A nanobody against a helical face of a bacterial toxin

The site on this gammaproteobacterial toxin posed a problem of mixed chemistry. A tryptophan and several aliphatic side chains, mostly on helices, lay among arginines, an aspartate and small hydroxyl groups. A binder had to cover the greasy parts without stripping water from their polar neighbours and leaving them unpartnered.

The toxin sequence was: MLEIKIRPLARKDLVEIWRYTAKTWGQPQADLYVTNISTQVSKLADNPTMGRSVDEIFTNCRLYPCGRHILLYQVAHQSLEIVRVLHQSMDVASQPLA

The starting nanobody (VHH) sequence was: QVQLQESGGGLVQPGGSLRLSCAASGSTSSIKPSGWYRQPPGKQREWVATILNWGITVYADSVKGRFAISRDNAKNTVYLQMNDLKPEDTAVYYCNAFSQRGQSWGQGTQVTVSS

Folding the sequences together gives this model.
């Protein structure tokens, strides 16, 4: 299992997801949704090739769908780095990376 | 099921600090993000802060920059460091834990900020 690292922009993404979900559906649902994202990240750390390669867009990046969001991540020698957590409707190529 | 015990409340002057603790006991195999809420006198309970996985924290605007939530997984304890306290921070403070059937609450700890 690779070490999990969450980049600053991905941390901000998770905060915004929690706030939106809490405002729309309540804090218990926000806690559950973000916990499910955390579970999927752990699965990726166990099997980092599960996501689709998008090396043609961002060098060494992969995408994995998670609920209504997409995990953008990179695999390093000893770590899995979550670069962004983007809503499924977003244009991935236009997003800034941390 | 998770059982929660808050501590650390008290009477403090404006500008002072307090550190609240919330010890969780019971099953730890499904520990959920933990939060702090407060109920000011005569008002409804309101959200204060939440801590998520990987140390990611979220704060209500009214406390951002003054309060800090943290967690010690070895002790199954969450903390709320409250700095620069104001009279409007006076409330009973509750911690919570997420469970399958919803939120579990502690009994609360009184924080009073008065000159």
């Amino acid at each position: 299992m690779l070490e999990i690292k969450i980049r600053p922009l991905a941390r901000k993404d998770l905060v915004e997801i929690w706030r939106y979900t809490a405002k729309t559906w309540g804090q218990p649902q926000a806690d559950l949704y973000v916990t499910n994202i955390s579970t999927q990240v752990s699965k990726l750390a166990d099997n980092p090739t599960m996501g689709r390669s998008v090396d043609e867009i961002f060098t060494n990046c992969r995408l994995y769908p998670c609920g209504r969001h997409i995990l953008l991540y990179q695999v390093a020698h000893q770590s899995l780095e979550i670069v962004r957590v983007l809503h499924q409707s977003m244009d991935v190529a236009s997003q800034p990376l941390a | 099921q998770v059982q929660l015990q808050e501590s650390g409340g008290g009477l403090v002057q404006p500008g002072g600090s307090l550190r609240l603790s919330c010890a969780a006991s019971g099953s730890t195999s499904s520990i959920k993000p933990s939060g702090w809420y407060r109920q000011p006198p005569g008002k409804q309970r309101e959200w204060v802060a939440t801590i998520l996985n990987w140390g990611i924290t979220v704060y209500a605007d009214s406390v951002k920059g003054r309060f800090a939530i943290s967690r010690d997984n070895a002790k199954n304890t969450v903390y709320l460091q409250m700095n620069d306290l104001k009279p409007e921070d006076t409330a009973v403070y509750y911690c919570n834990a997420f469970s399958q059937r919803g939120q579990s609450w502690g009994q609360g700890t009184q924080v009073t900020v008065s000159s």

All structures and binding outcomes here were computed predictions, and none was measured. Residues are numbered sequentially along each chain, with no antibody scheme. A script chose the swaps and made each mutant from the best design so far, which I call the template.

At the start, CDR2 supplied most of the interface. Its Trp54 lay against the toxin's strand residues Ile4 and Ile6 and helical residues Leu14, Ser38 and Val41. The binder's Thr50, Leu52 and Val58 joined framework Trp47 around toxin Trp18, while CDR3 reached the patch formed by toxin Pro28, Asp31 and Leu32.

If tested, the CDR2 pair p.Leu52Ile/p.Ile56Pro was expected to come out far behind the starting template. Ile52 kept the leucine's contacts with toxin Trp18 and Val34 and added Leu14 and Val15, but Pro56 lost toxin Leu14 and retained only Arg11. The binder's Tyr37 and Thr50 gained hydrogen bonds to toxin Asp31, while its Val58 and Tyr59 let go of toxin Arg19. Such scattered changes suggested a shifted fit, perhaps because proline constrained the loop.

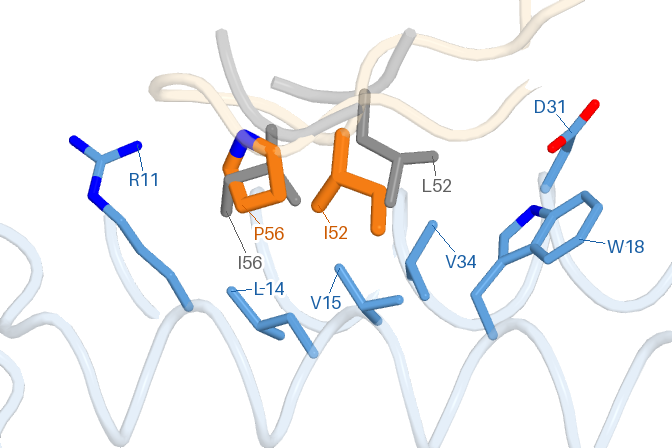
The p.Leu52Ile/p.Ile56Pro swaps, with old side chains in gray, new ones in orange, and toxin Arg11, Leu14, Val15, Trp18, Asp31 and Val34 in blue. These views use one predicted model apiece and draw its polar contacts as dashes; the text goes by what most predictions agree on, which may be fewer bonds.

What happened to predicted binding with p.Gln103Tyr, in CDR3, was that it went up. The glutamine had simply rested on toxin Pro28. Tyrosine kept that contact and also lay against toxin Asp31 and hydrogen-bonded to it, while Pro33 of CDR1 settled on the same aspartate. A ring tipped with a hydroxyl seemed well suited to a proline beside a carboxylate. This mutant became the template.

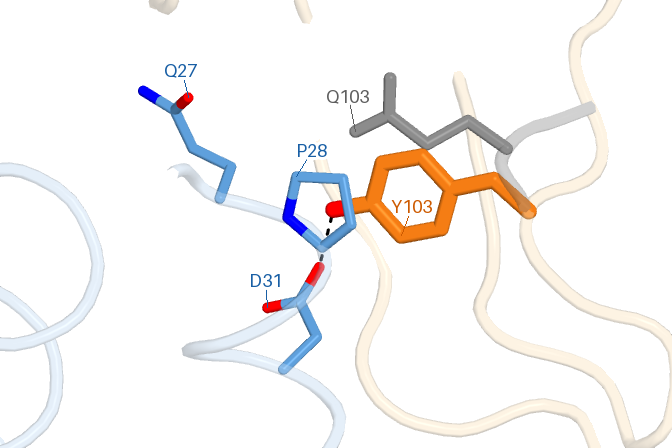
The p.Gln103Tyr swap beside toxin Gln27, Pro28 and Asp31.

In the p.Asn53Ser/p.Tyr103Phe mutant, modelled recognition of the toxin was poorer. Ser53 in CDR2 preserved the asparagine's hydrogen bond to toxin Ser38 but not its packing there. Phe103 still covered toxin Pro28 and Asp31, but had no hydroxyl to offer the aspartate, which also lost contact with binder Pro33. The missing hydrogen bond was a plausible cost, though either swap could have contributed.

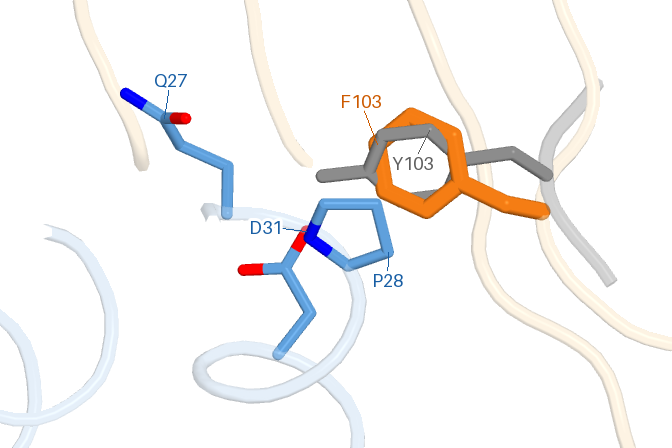
The p.Tyr103Phe swap with toxin Gln27, Pro28 and Asp31.

Versus the template, p.Ile56Thr/p.Tyr103Ile was predicted to bind far worse. No reliable docking emerged, so there were no new contacts to inspect. Threonine would have offered less hydrocarbon to toxin Leu14 and the stem of Arg11, and isoleucine could not have reproduced the tyrosine's hydrogen bond to toxin Asp31. Both CDR2 and CDR3 may have lost their grip.

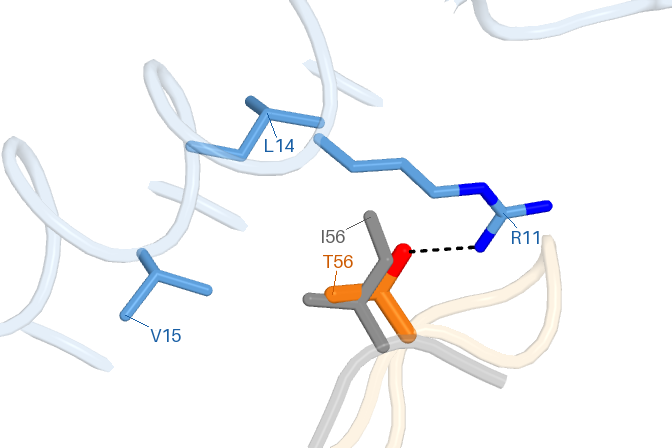
The p.Ile56Thr swap with toxin Arg11, Leu14 and Val15.

With p.Trp54Thr/p.Ile56Phe in place, computed binding was much weaker than for the template, and the nanobody could not be placed with confidence. A threonine could hardly have spanned the surface that the indole covered, from toxin Ile4 and Ile6 across to Val41. The mutant also put a rigid ring where isoleucine had met toxin Arg11 and Leu14, so the loss could not be assigned to the tryptophan alone.

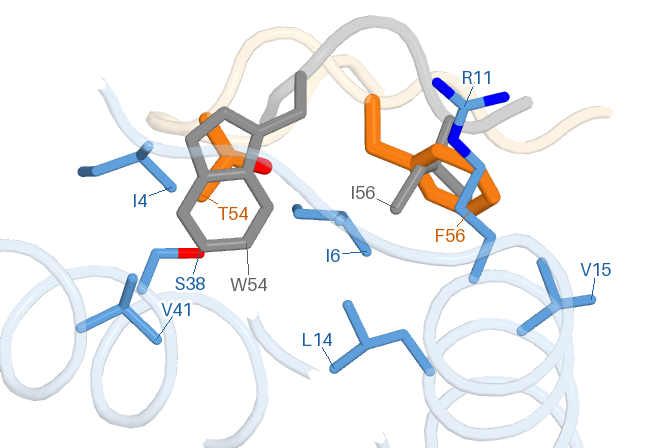
The p.Trp54Thr/p.Ile56Phe swaps among toxin Ile4, Ile6, Arg11, Leu14, Ser38 and Val41.

Following p.Ile56Tyr, the complex was predicted to be far less stable. Its geometry was again uncertain, but here a single swap was responsible. I inferred that the spot beside toxin Arg11 and Leu14 suited a compact aliphatic side chain much better than a long aromatic one with a polar tip.

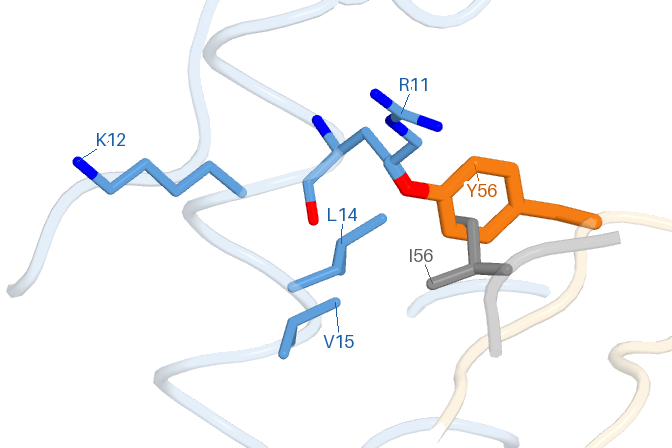
The p.Ile56Tyr swap with toxin Arg11, Lys12, Leu14 and Val15.

Put to the test, p.Leu52Ile/p.Val58Pro was expected to fall far behind the template. Val58 in CDR2 had touched toxin Val15, Trp18 and Arg19, whereas proline reached only Trp18. Ile52 held toxin Val34 but slipped off Trp18. A new salt bridge from framework Asp61 to toxin Arg19, and packing of binder Phe98 on toxin Asp31, apparently could not offset the thinner cover around the tryptophan.

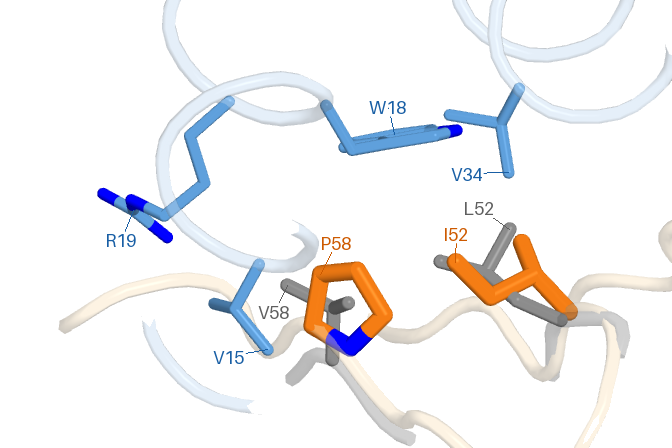
The p.Leu52Ile/p.Val58Pro swaps with toxin Val15, Trp18, Arg19 and Val34.

What p.Val58Ala/p.Tyr103Trp did to predicted binding was to lower it sharply. Alanine only grazed toxin Val15 and no longer reached Trp18 or Arg19. Trp103 lay on toxin Pro28 and Asp31 without the tyrosine's hydrogen bond, and binder Pro33 came away from that aspartate. A larger ring in CDR3 did not appear to compensate for these losses.

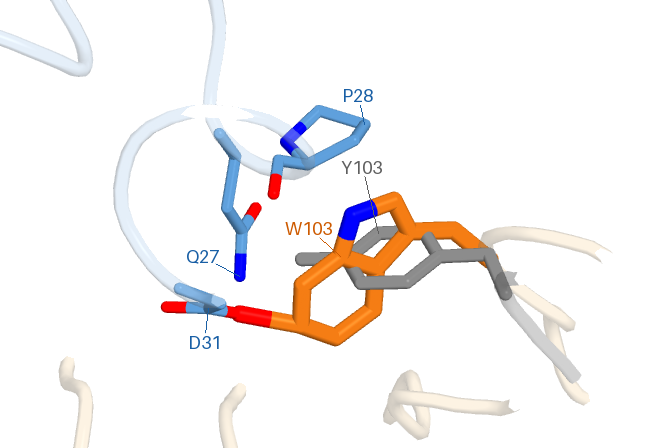
The p.Tyr103Trp swap beside toxin Gln27, Pro28 and Asp31.

In the p.Asn53Gln/p.Gln100Asp mutant, predicted recognition was better. Longer by a methylene, Gln53 still leaned on toxin Ser38 but moved its hydrogen bond to toxin Thr35. The binder's Phe98 also recovered a contact with toxin Asp31 seen in the starting model. Position 100 in CDR3 made no lasting contact before or after, so Gln53 offered the more visible explanation, although neither swap was tried alone. Both joined Tyr103 in the template.

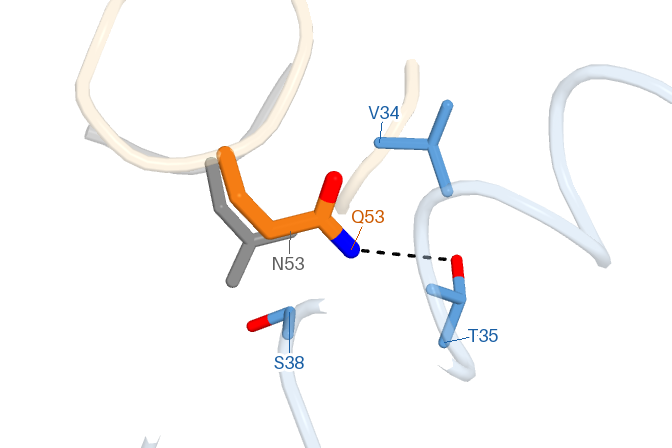
The p.Asn53Gln swap with toxin Val34, Thr35 and Ser38.

Against this new template, p.Pro33Ala/p.Leu52Phe was computed to bind far worse. Ala33 gave up the proline's contact with toxin Asp31 and merely brushed Thr35. Phe52 spread beyond toxin Trp18 and Val34 onto Asp31 and Thr35, but binder Thr50 left Trp18, and binder Gln53 lost toxin Thr35 and Ser38. The ring may have won its extra contacts by displacing its neighbours.

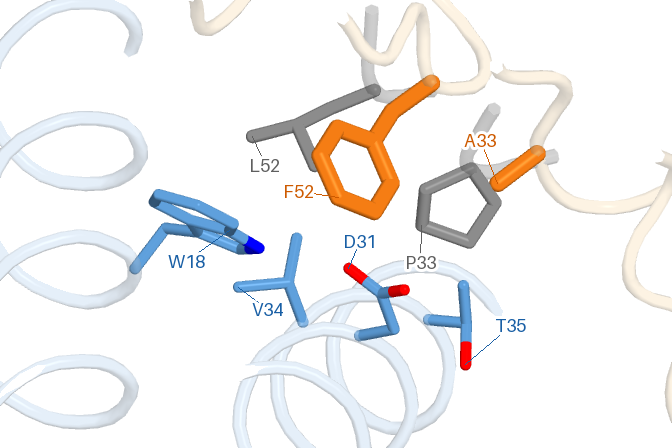
The p.Pro33Ala/p.Leu52Phe swaps with toxin Trp18, Asp31, Val34 and Thr35.

With p.Leu52Arg/p.Ile56Tyr in place, modelled binding was much weaker than for the template. Arg52 formed a salt bridge with toxin Asp31 and a hydrogen bond to Thr35, abandoning Trp18 and Val34. Tyr56 added toxin Val15 and Val34 to the isoleucine's contacts. Meanwhile the binder's Pro33 and Gln53 lost their partners. The new polar bonds probably came at the expense of a better arrangement, though Tyr56 had already been very costly by itself.

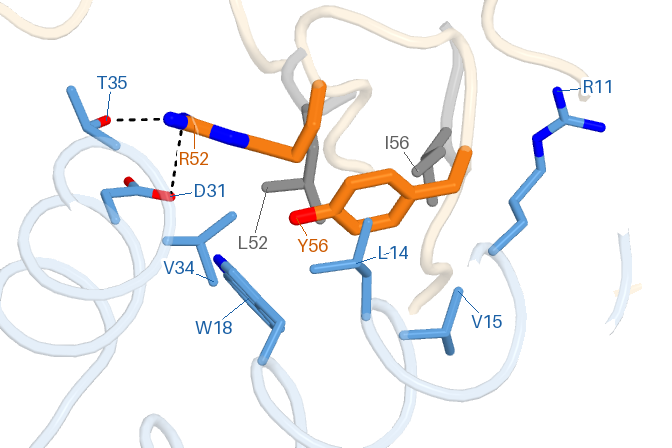
The p.Leu52Arg/p.Ile56Tyr swaps among toxin Arg11, Leu14, Val15, Trp18, Asp31, Val34 and Thr35.

Following p.Leu52Ser, the computed complex was far less stable, with no trustworthy placement of the nanobody. This swap isolated position 52. Serine was presumably too short and too polar to fill the space between toxin Trp18 and Val34, which argued that the leucine's hydrophobic packing was central to the interface.

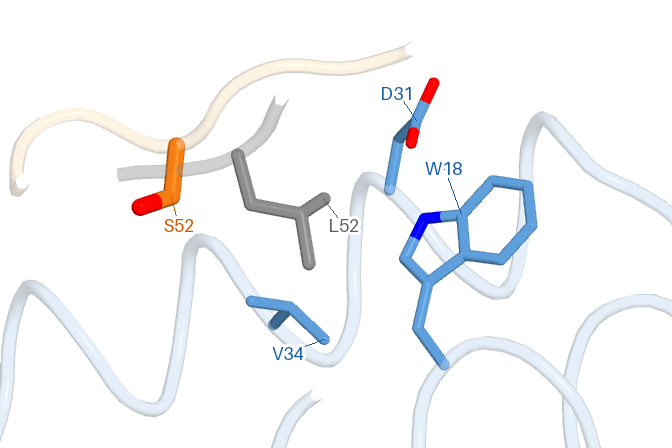
The p.Leu52Ser swap with toxin Trp18, Asp31 and Val34.

If tested, p.Leu52Tyr/p.Tyr103Leu was expected to finish far behind the template. This mutant also lacked a dependable bound structure. From the old contacts, I suspected that tyrosine fitted poorly in the leucine's place at toxin Trp18 and Val34, while Leu103 had no means of hydrogen-bonding through its side chain to toxin Asp31.

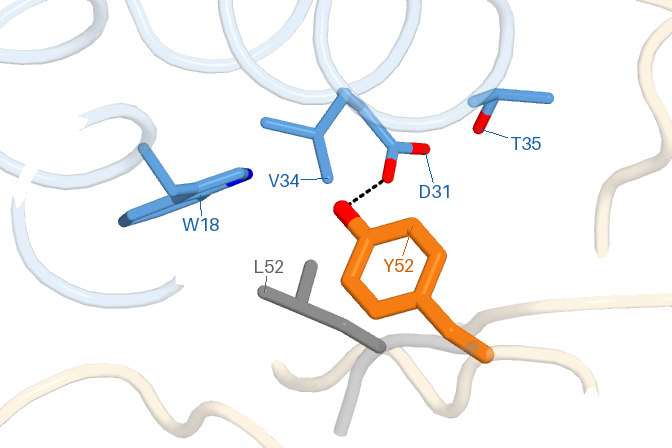
The p.Leu52Tyr swap with toxin Trp18, Asp31, Val34 and Thr35.

What happened with p.Pro33Val/p.Gly55Asp was that predicted binding rose. Val33 in CDR1 rested on toxin Asp31 as the proline had. In CDR2, Gly55 had scarcely reached toxin Arg11, whereas Asp55 made a backbone hydrogen bond with it. A negative charge near an arginine could have helped, but no salt bridge appeared, and replacing glycine might instead have steadied the loop. The two effects could not be separated, and both swaps entered the template.

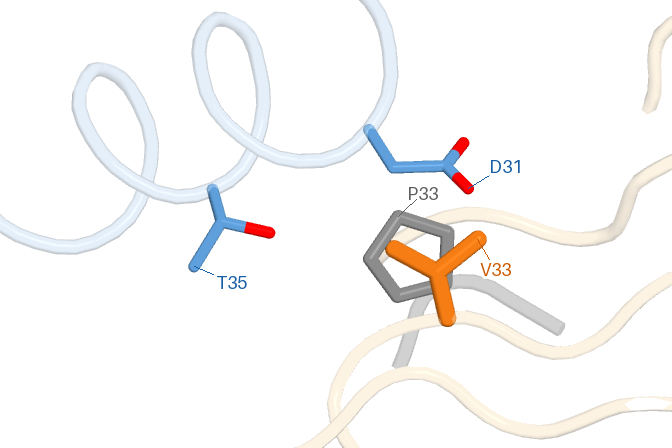
The p.Pro33Val swap beside toxin Asp31 and Thr35.

In the p.Ile56Leu/p.Tyr59Phe mutant, modelled recognition was intact, about level with the template. Leu56 kept toxin Arg11 and Leu14 and added Val15, consistent with a preference for a medium aliphatic group there. Position 59 in CDR2 bonded to toxin Arg19 through the backbone, which probably explained why its hydroxyl could go. Neither swap was carried forward.

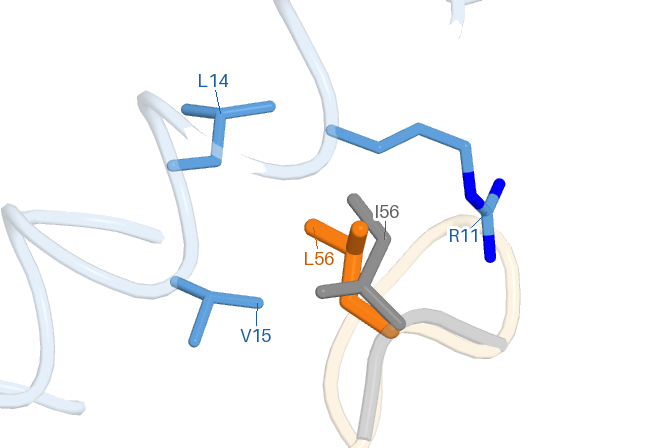
The p.Ile56Leu swap with toxin Arg11, Leu14 and Val15.

Versus the template, p.Phe98Leu was predicted to bind about equally well. Leucine at this CDR3 position lay against toxin Asp31 and Leu32 just as phenylalanine had, suggesting that the contact did not depend on an aromatic ring. The template kept Phe98.

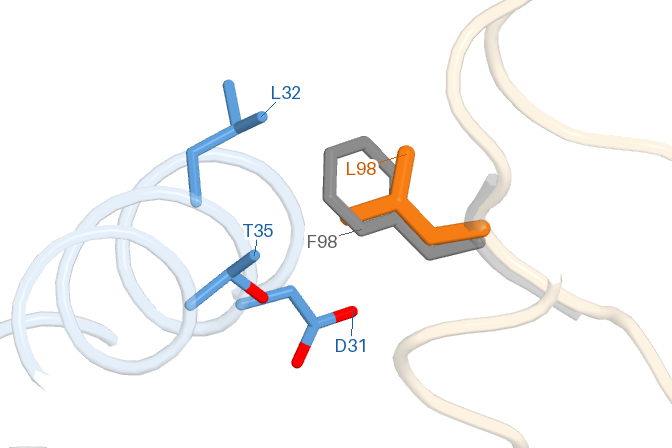
The p.Phe98Leu swap with toxin Asp31, Leu32 and Thr35.

With p.Val33Thr/p.Thr50Asp in place, computed binding was far weaker than for the template. Thr33 still met toxin Asp31 and Asp50 still met toxin Trp18, but the new CDR2 carboxylate sat close to that of Asp31. Farther along the loop, Gln53 lost its hydrogen bond to toxin Thr35, and Asp55 and Ile56 both parted from toxin Arg11. Charge repulsion was the likeliest cause, although Thr33 could have shared in the effect.

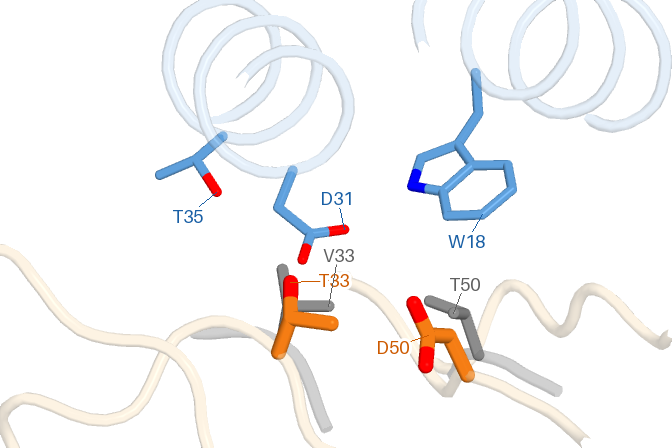
The p.Val33Thr/p.Thr50Asp swaps with toxin Trp18, Asp31 and Thr35.

Following p.Phe98Tyr, the complex was predicted to be about as stable as before. Tyrosine retained toxin Asp31 and Leu32 and extended to Thr35 without forming a hydrogen bond. The added contact brought no evident benefit, and the template stayed unchanged.

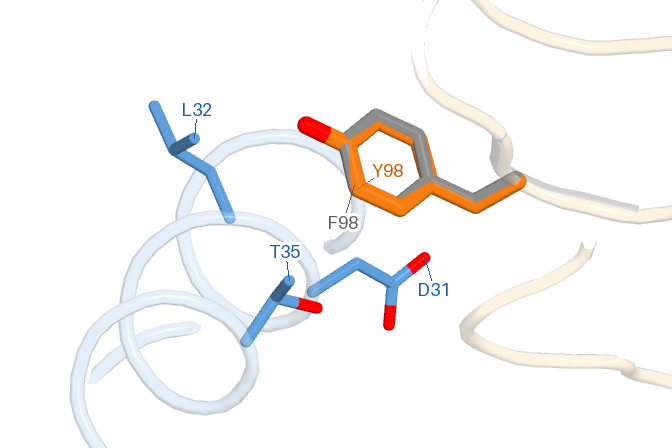
The p.Phe98Tyr swap beside toxin Asp31, Leu32 and Thr35.

The best design overall was p.Pro33Val/p.Asn53Gln/p.Gly55Asp/p.Gln100Asp/p.Gln103Tyr. It was predicted to bind far better than the starting nanobody, through a confidently modelled interface that also included binder Lys32 against toxin Thr35 and a salt bridge from framework Asp61 to toxin Arg19.

Its sequence was: QVQLQESGGGLVQPGGSLRLSCAASGSTSSIKVSGWYRQPPGKQREWVATILQWDITVYADSVKGRFAISRDNAKNTVYLQMNDLKPEDTAVYYCNAFSDRGYSWGQGTQVTVSS

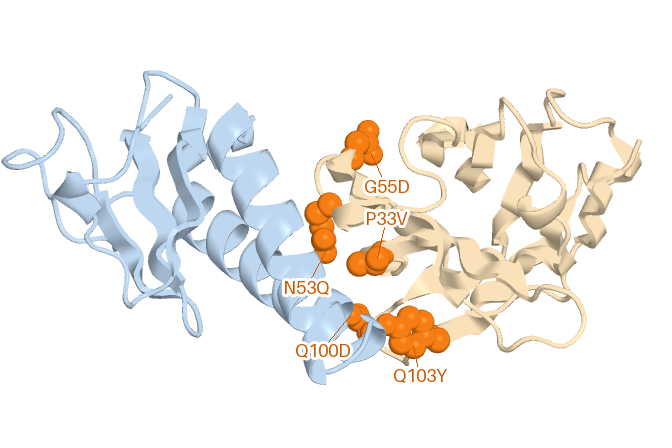
The whole final complex, with the toxin in pale blue, the nanobody in pale orange and the side chains that differ from the start as orange spheres.

Taken together, the predictions favored keeping the hydrophobic core of CDR2 and refining the polar contacts around it. That core placed Leu52 between toxin Trp18 and Val34, and isoleucine or leucine at binder position 56 against toxin Arg11 and Leu14. It also included Trp54 across the toxin's strand and helices and Val58 against toxin Val15, Trp18 and Arg19, though those two binder residues were only ever changed alongside others. At the rim, the clearest preference was for Tyr103, with its ring on toxin Pro28 and a hydrogen bond to Asp31. Gln53 bonding to toxin Thr35, Asp55 beside toxin Arg11 and Val33 on toxin Asp31 were each favored as part of a pair, while binder position 98 accepted phenylalanine, leucine or tyrosine.

The predictions went against mutants that shrank the core side chains, put proline at binder positions 56 or 58, or put aromatic or polar residues at 52 or 56. They also went against the mutant with an acid at position 50, close to toxin Asp31. Extra contacts from a bulkier residue were a poor guide whenever its neighbours lost theirs.